Substitutions in a minibinder against bacterial ferredoxin

Target, bacterial ferredoxin: MSRTVTLAAALTIDIDACIGCEACVEECPEVFTMGPGGLAQVYNPEGADEAKIEEAIDICPVNCIIWEH

Starting binder: SGPSAAERLQAAIAEILQFLFKSIRENPELEEFMELMRKNYLASARERGKKKLSADDLEDLFEEYERLAERLGLERAREIVREARRRLREAKRQ

Here is the predicted structure of the unmutated complex.
């Protein structure tokens, strides 16, 4: 059985830019949580629809949440 | 064609916030102060009914951070916050 790799965008957080403000977690706790060092992380990238994820991206004061391809 | 003045200011704000929080994070003894900064950021945004704080909002918040660092006797934190305040005032003038 061969595995097909889809080139879908991956939701990531630039931890070097993240300030740990928790704004994204408050907006979209279904996708984001606080991780090690008091920095946000993506624990469930499919936990909300894209529109809600985009709202969390927009709320980030340092623009550290990105879609990587 | 280029970014608007508002867009440039928002980018400068992001860089200043990154400077402030990363500088505090580099000092492990200041972990609790970083937590207080984070909580006060969220509280300020909620009190003002905003998703993102404006430059003026951040001036008020950074003044609070400096007063907090002074009350707690955290000289390194106070110095870092003062530099962030200087950068914010400079960004507002441009």
């Amino acid at each position: 059985m061969s595995r097909t790799v889809t080139l879908a965008a991956a939701l990531t957080i630039d931890i070097d830019a993240c300030i740990g403000c928790e704004a994204c977690v408050e907006e979209c706790p279904e996708v984001f949580t606080m991780g090690p060092g008091g920095l946000a992380q993506v624990y469930n990238p499919e936990g909300a629809d894209e529109a809600k994820i985009e709202e969390a991206i927009d709320i980030c004061p340092v623009n550290c949440i990105i879609w990587e391809h | 064609s280029g970014p608007s003045a508002a867009e440039r200011l928002q980018a400068a704000i992001a860089e200043i916030l990154q400077f402030l929080f990363k500088s505090i994070r580099e000092n492990p003894e200041l972990e609790e102060f970083m937590e207080l900064m984070r909580k006060n950021y969220l509280a300020s945004a909620r009190e003002r009914g905003k998703k993102k704080l404006s430059a003026d909002d951040l001036e008020d918040l950074f003044e609070e951070y400096e007063r907090l660092a002074e009350r707690l006797g955290l000289e390194r934190a106070r110095e870092i916050v003062r530099e962030a305040r200087r950068r914010l005032r400079e960004a507002k003038r441009q």

All structures and binding effects described here are computed rather than measured.

1. Does Q18A/R38K/K51G leave the binder's affinity intact? Prediction: Yes, affinity is about the same. In the first helix, A18 keeps target A17 but loses target V62. In the second, K38 keeps target G20, adds target I19 and hydrogen-bonds to the backbone of target G38. Loop residue G51 loses target I59. These gains and losses may cancel. The starting binder remains the reference, the best design so far and the parent of each mutant until it is beaten.

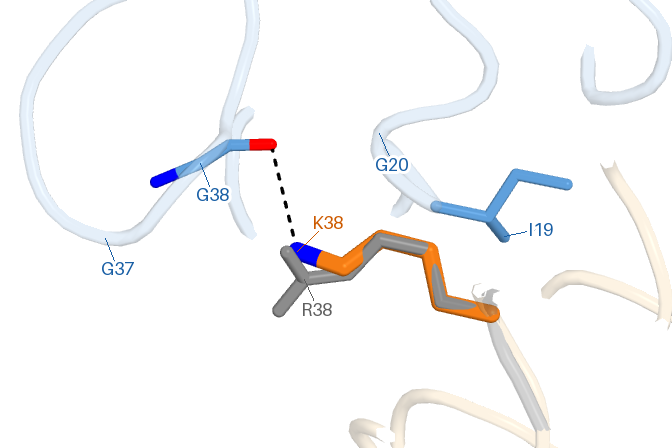
R38K near target I19, G20 and G38, with the old side chain gray, the new one orange and target residues blue. These views use one predicted model apiece and draw its polar contacts as dashes; the text counts only contacts that most of the models share.

2. Compared with the reference, does F21P/R38P/K51R improve binding? Prediction: No, binding declines. The original F21, R38 and K51 touch target I19, G20 and I59 respectively, whereas the mutant cannot be placed reliably. Prolines may disrupt both helices, though no substitution is tested alone.

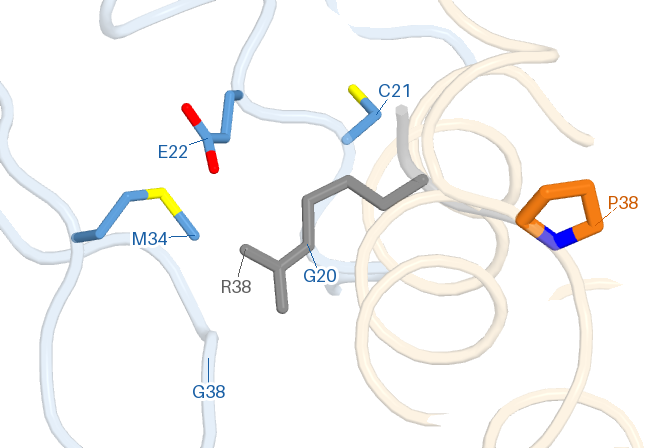
R38P near target G20, E22 and G38.

3. Should M34Q be avoided? Prediction: Not necessarily; it is neutral. Neither methionine nor glutamine makes a lasting target contact from this second-helix position, which may explain why the added polarity matters little.

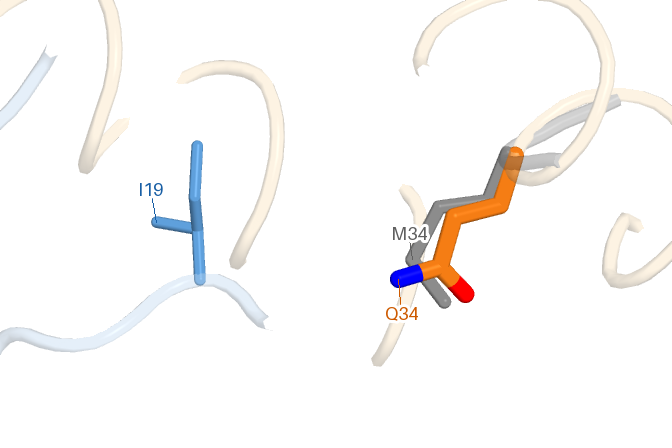
M34Q near target I19.

4. Is the L68D mutant a stronger or a weaker binder than the reference? Prediction: Neither; it binds about equally. This third-helix position has no stable target contact before or after, so the new negative charge probably sits outside the interface.

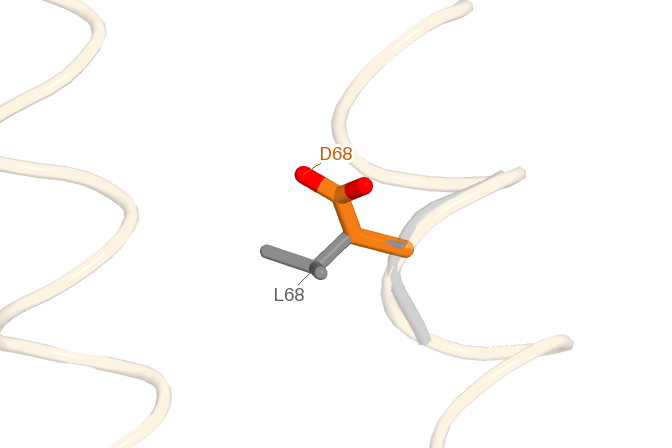
L68D, with no target residue close enough to draw.

5. Does R25W/R38Y/K52L leave affinity intact? Prediction: No, affinity drops. In the reference, R25 grazes target C18 and R38 rests on target G20. Loop residue K52 touches target I59 and P61 and hydrogen-bonds to target N63 and the backbone of target D58 and C60. The mutant has no dependable binding geometry. Removing three positive charges may suit this acidic target poorly.

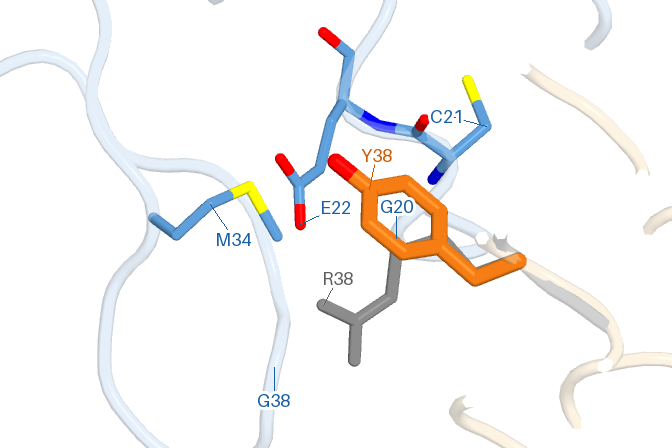
R38Y near target G20, E22 and G38.

6. Does P3G/F21Y/L72M bind better than the reference? Prediction: Yes, binding improves greatly. In the first helix, Y21 lies against target I19 as phenylalanine does, now with a hydroxyl on the ring. Loop position 3 and third-helix position 72 have no lasting target contact in either form. Elsewhere, binder R38 gains contact with target G38, while binder K52 loses its hydrogen bond to target C60. These small shifts do not explain so large a gain. The mutant becomes the reference, with all three substitutions carried forward.

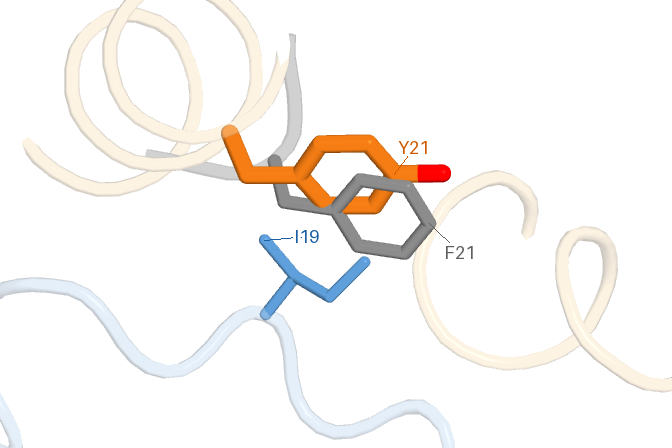
F21Y beside target I19.

7. Should S44A/L68N/M72L be avoided? Prediction: Yes, binding drops sharply. None of these positions in the second and third helices engages the target steadily, before or after, and binder K52 even regains its bond to the backbone of target C60. The contacts leave the loss unexplained.

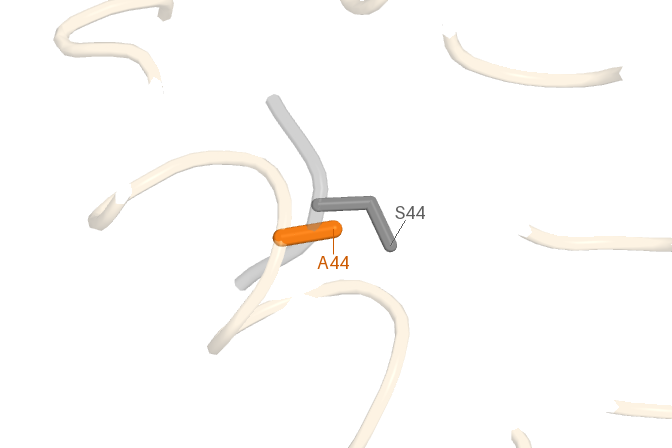
S44A, with no target residue close enough to draw.

8. Which better describes Q18K: stronger than the reference, or weaker? Prediction: Much weaker. Lysine still touches target A17 and V62 but lacks glutamine's hydrogen bond to the V62 backbone. Binder R38 also loses its bond to target G20 and its contact with target G38. A neutral amide seems to fit better here, although the starting binder tolerates alanine as part of mutant 1.

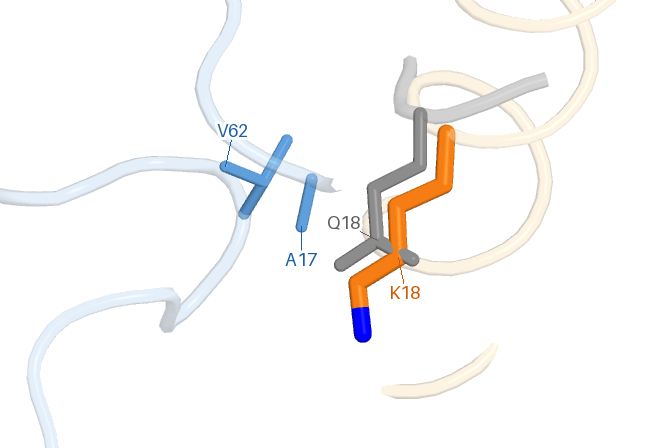
Q18K beside target A17 and V62.

9. Does R46A leave affinity intact? Prediction: No, affinity falls steeply. R46, in the second helix, forms a salt bridge with target E26. Alanine has neither the reach nor the charge to replace it, and the mutant's position on the target becomes uncertain.

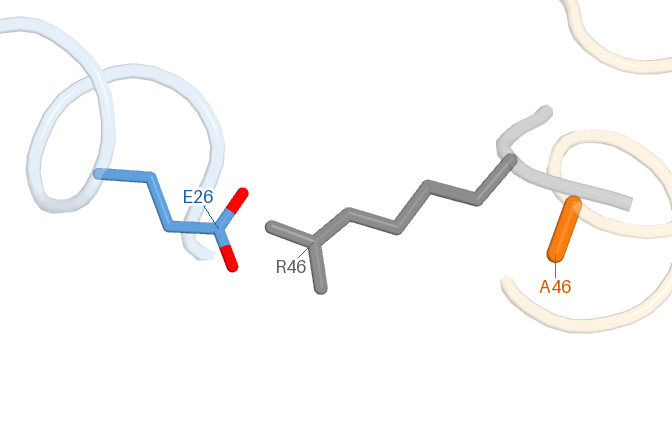
R46A near target E26.

10. Compared with the reference, does R46V improve binding? Prediction: No, binding declines greatly. Valine offers more nonpolar surface than alanine but cannot pair with the charge of target E26 either, and again no reliable complex emerges. The missing salt bridge is the likely common cause.

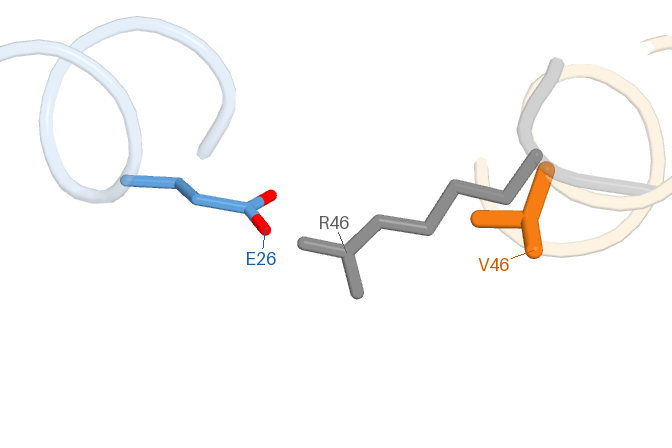
R46V near target E26.

11. Should Q18V/K22N/K52Y be avoided? Prediction: Yes, binding drops heavily. In the reference, Q18 and K52 hydrogen-bond to the backbone of target V62 and D58 respectively, while K22 only brushes target D16. Valine's side chain cannot hydrogen-bond, and two positive charges disappear. Either could matter, but the mutant's placement is too uncertain to tell.

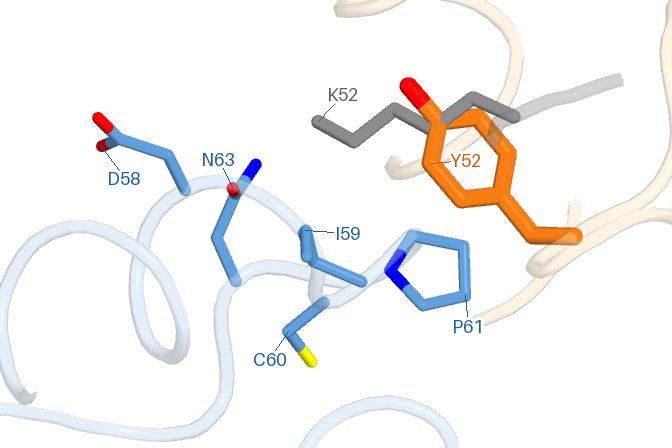
K52Y near target D58, I59, P61 and N63.

12. Is the Y21F mutant a stronger or a weaker binder than the reference? Prediction: A much weaker one. The ring still meets target I19, but binder Q18 loses target A17, and binder R38 loses its bond to target G20 and its contact with target G38. This reversal isolates one substitution of mutant 6 and points to the hydroxyl as important. Since it shows no hydrogen bond to the target, it may help by positioning its neighbours.

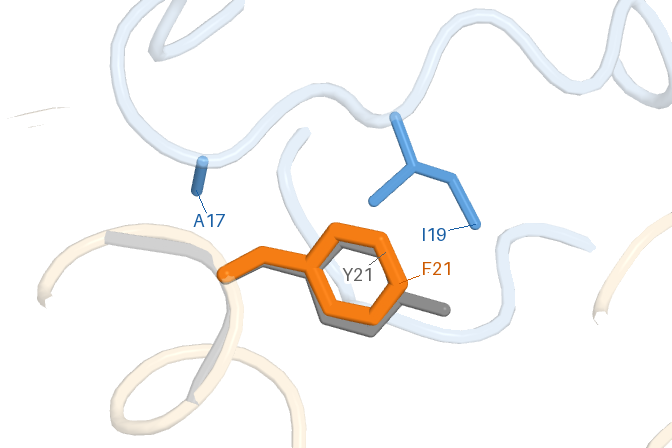
Y21F near target A17 and I19.

13. Does R25K leave affinity intact? Prediction: No, affinity drops sharply. In the current reference, first-helix R25 hydrogen-bonds to the backbone of target D16 and C18. Lysine merely skims target G37 and L39, while binder R38 loses target G38 and binder Y41 loses target C21. Charge alone appears insufficient, perhaps because arginine's broad, flat tip offers more reach and more hydrogen-bond donors.

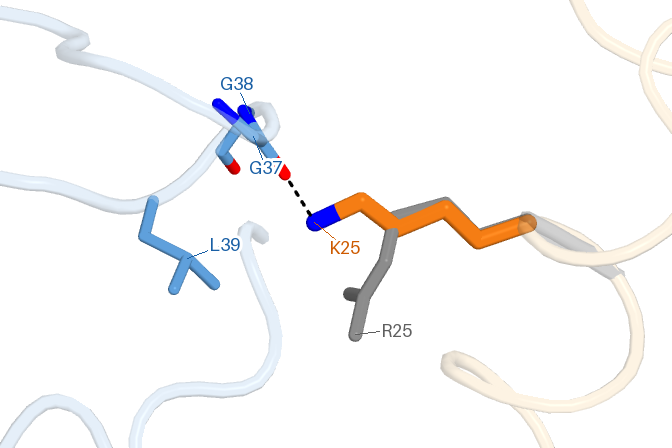
R25K near target G37, G38 and L39.

14. Does R38K/Y41F/R46L bind better than the reference? Prediction: No, binding is far weaker. All three sit in the second helix. K38 bonds to the backbone of target G38 but gives up arginine's salt bridge with target E22 and backbone bond to target G20. F41 keeps tyrosine's contacts with target I19, C21 and P61. L46 touches target E26 without pairing with its charge, and binder K51 loses target I59. The two lost salt bridges are plausible causes, though the effects cannot be separated.

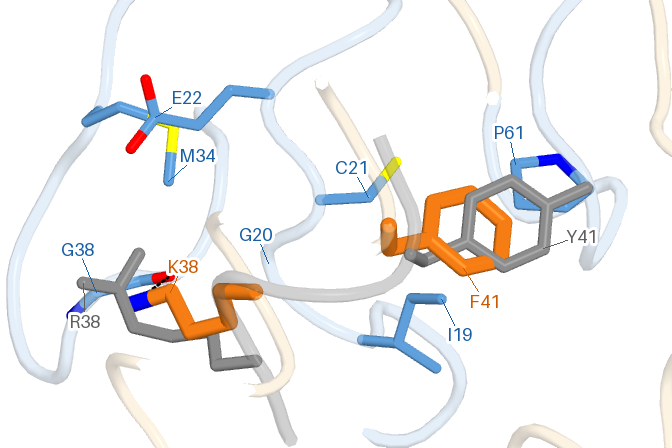
R38K and Y41F near target I19, G20, C21, E22 and P61.

15. Should R46I be avoided? Prediction: Yes, binding drops. Isoleucine loses the salt bridge with target E26 and makes no lasting contact in its place. The predicted penalty is smaller than for alanine or valine, which the contacts do not explain, but all three results suggest that nonpolar side chains cannot replace the charge pair.

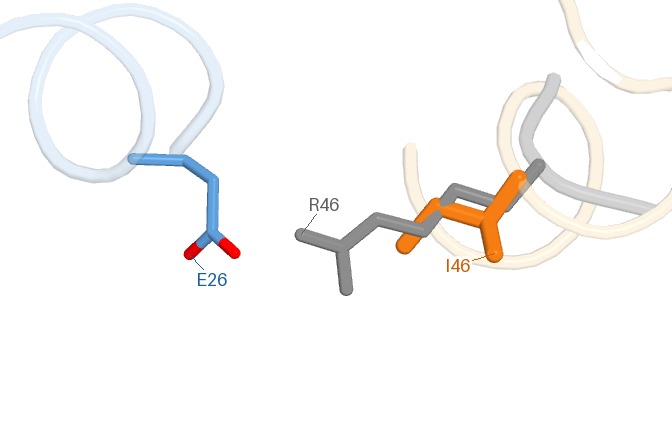
R46I near target E26.

16. Which better describes M34W: stronger than the reference, or weaker? Prediction: Much stronger. Where methionine hardly reaches target I19, tryptophan lies against target I19 and L39 and hydrogen-bonds to the backbone of target G37. Binder R25 also gains contact with target L39. The large indole ring probably suits this spot because it covers nonpolar surface while offering an NH donor, across a gap that glutamine does not bridge in mutant 3. This mutant becomes the reference.

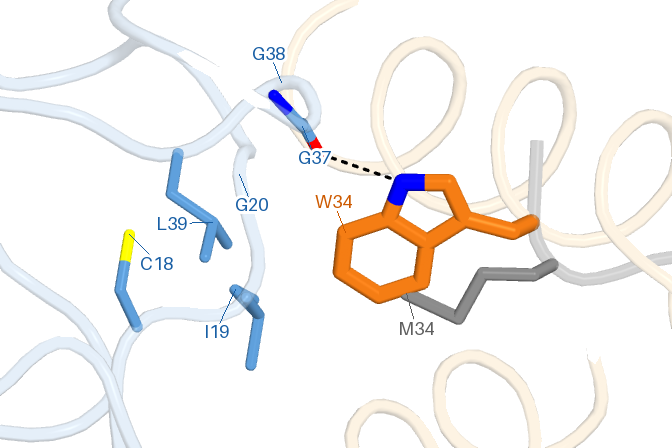
M34W near target I19, G37 and L39.

17. Does G3P/W34Q/A45L leave affinity intact? Prediction: No, affinity falls greatly. Q34 loses all of tryptophan's target contacts, position 3 still has no steady ones, and second-helix L45 only grazes target C21 and A23. Binder R25 trades target L39 for a backbone bond to target D16, and binder R38 loses its bond to target G20 and salt bridge with target E22. Given mutant 16, losing tryptophan probably contributes, though the other substitutions may too.

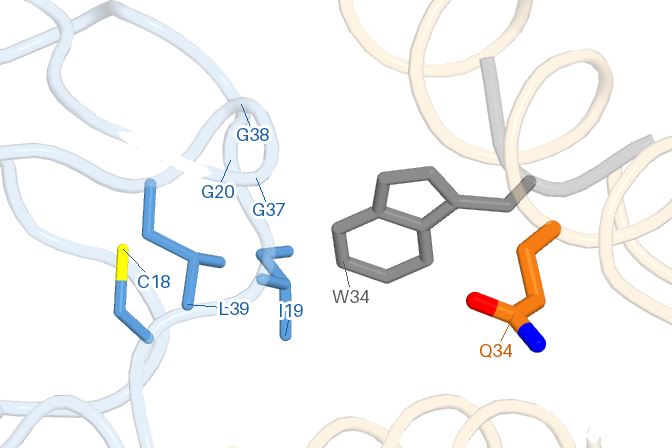
W34Q near target I19, G37 and L39.

18. Compared with the reference, does L17S/K22N/R38L improve binding? Prediction: No, binding declines steeply. In the reference, first-helix L17 rests on target V62, K22 brushes target D16, and R38 engages target G20, E22 and G38. The mutant yields no trustworthy arrangement. Serine's small polar side chain and leucine's lack of charge could both be costly.

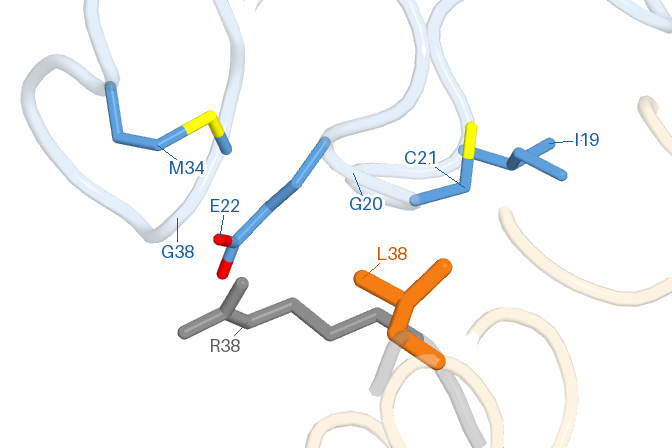
R38L near target G20, E22 and G38.

The best design overall is mutant 16, which carries P3G, F21Y, M34W and L72M and is predicted to bind far better than the starting binder, with a confidently modelled interface.

Final binder: SGGSAAERLQAAIAEILQFLYKSIRENPELEEFWELMRKNYLASARERGKKKLSADDLEDLFEEYERLAERMGLERAREIVREARRRLREAKRQ

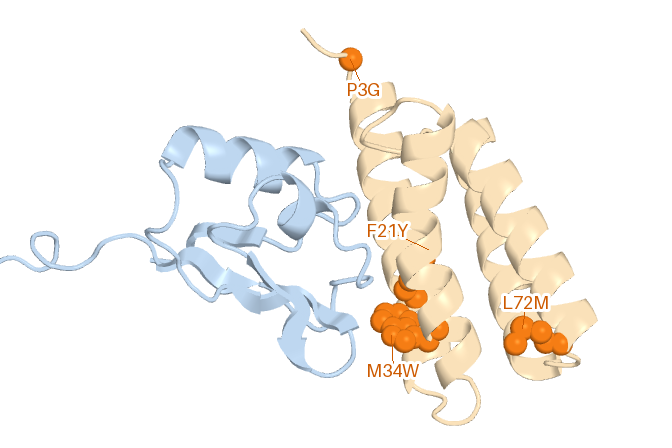
The final complex, with the target pale blue, the binder pale orange and the side chains that differ from the start as orange spheres.

The predictions favor a binder that surrounds target I19 with aromatic rings: Y21, including its hydroxyl, Y41, and W34, which also reaches target L39 and G37. Nonpolar A14 and L17 cover target V62, and L42 meets target A23 and E26, though none of these is tested alone.

Around this patch, the predictions favor long, positively charged side chains: binder R38, R46 and K51 pair with target E22, E26 and E27 respectively, with the clearest evidence for R46. Binder Q18, R38 and K52 also hydrogen-bond to the target backbone, and binder R25 lies against target L39.

They argue against nonpolar residues at binder position 46, lysine at 18 or 25, phenylalanine at 21 and, less certainly, proline within the interface helices or an uncharged residue at 38.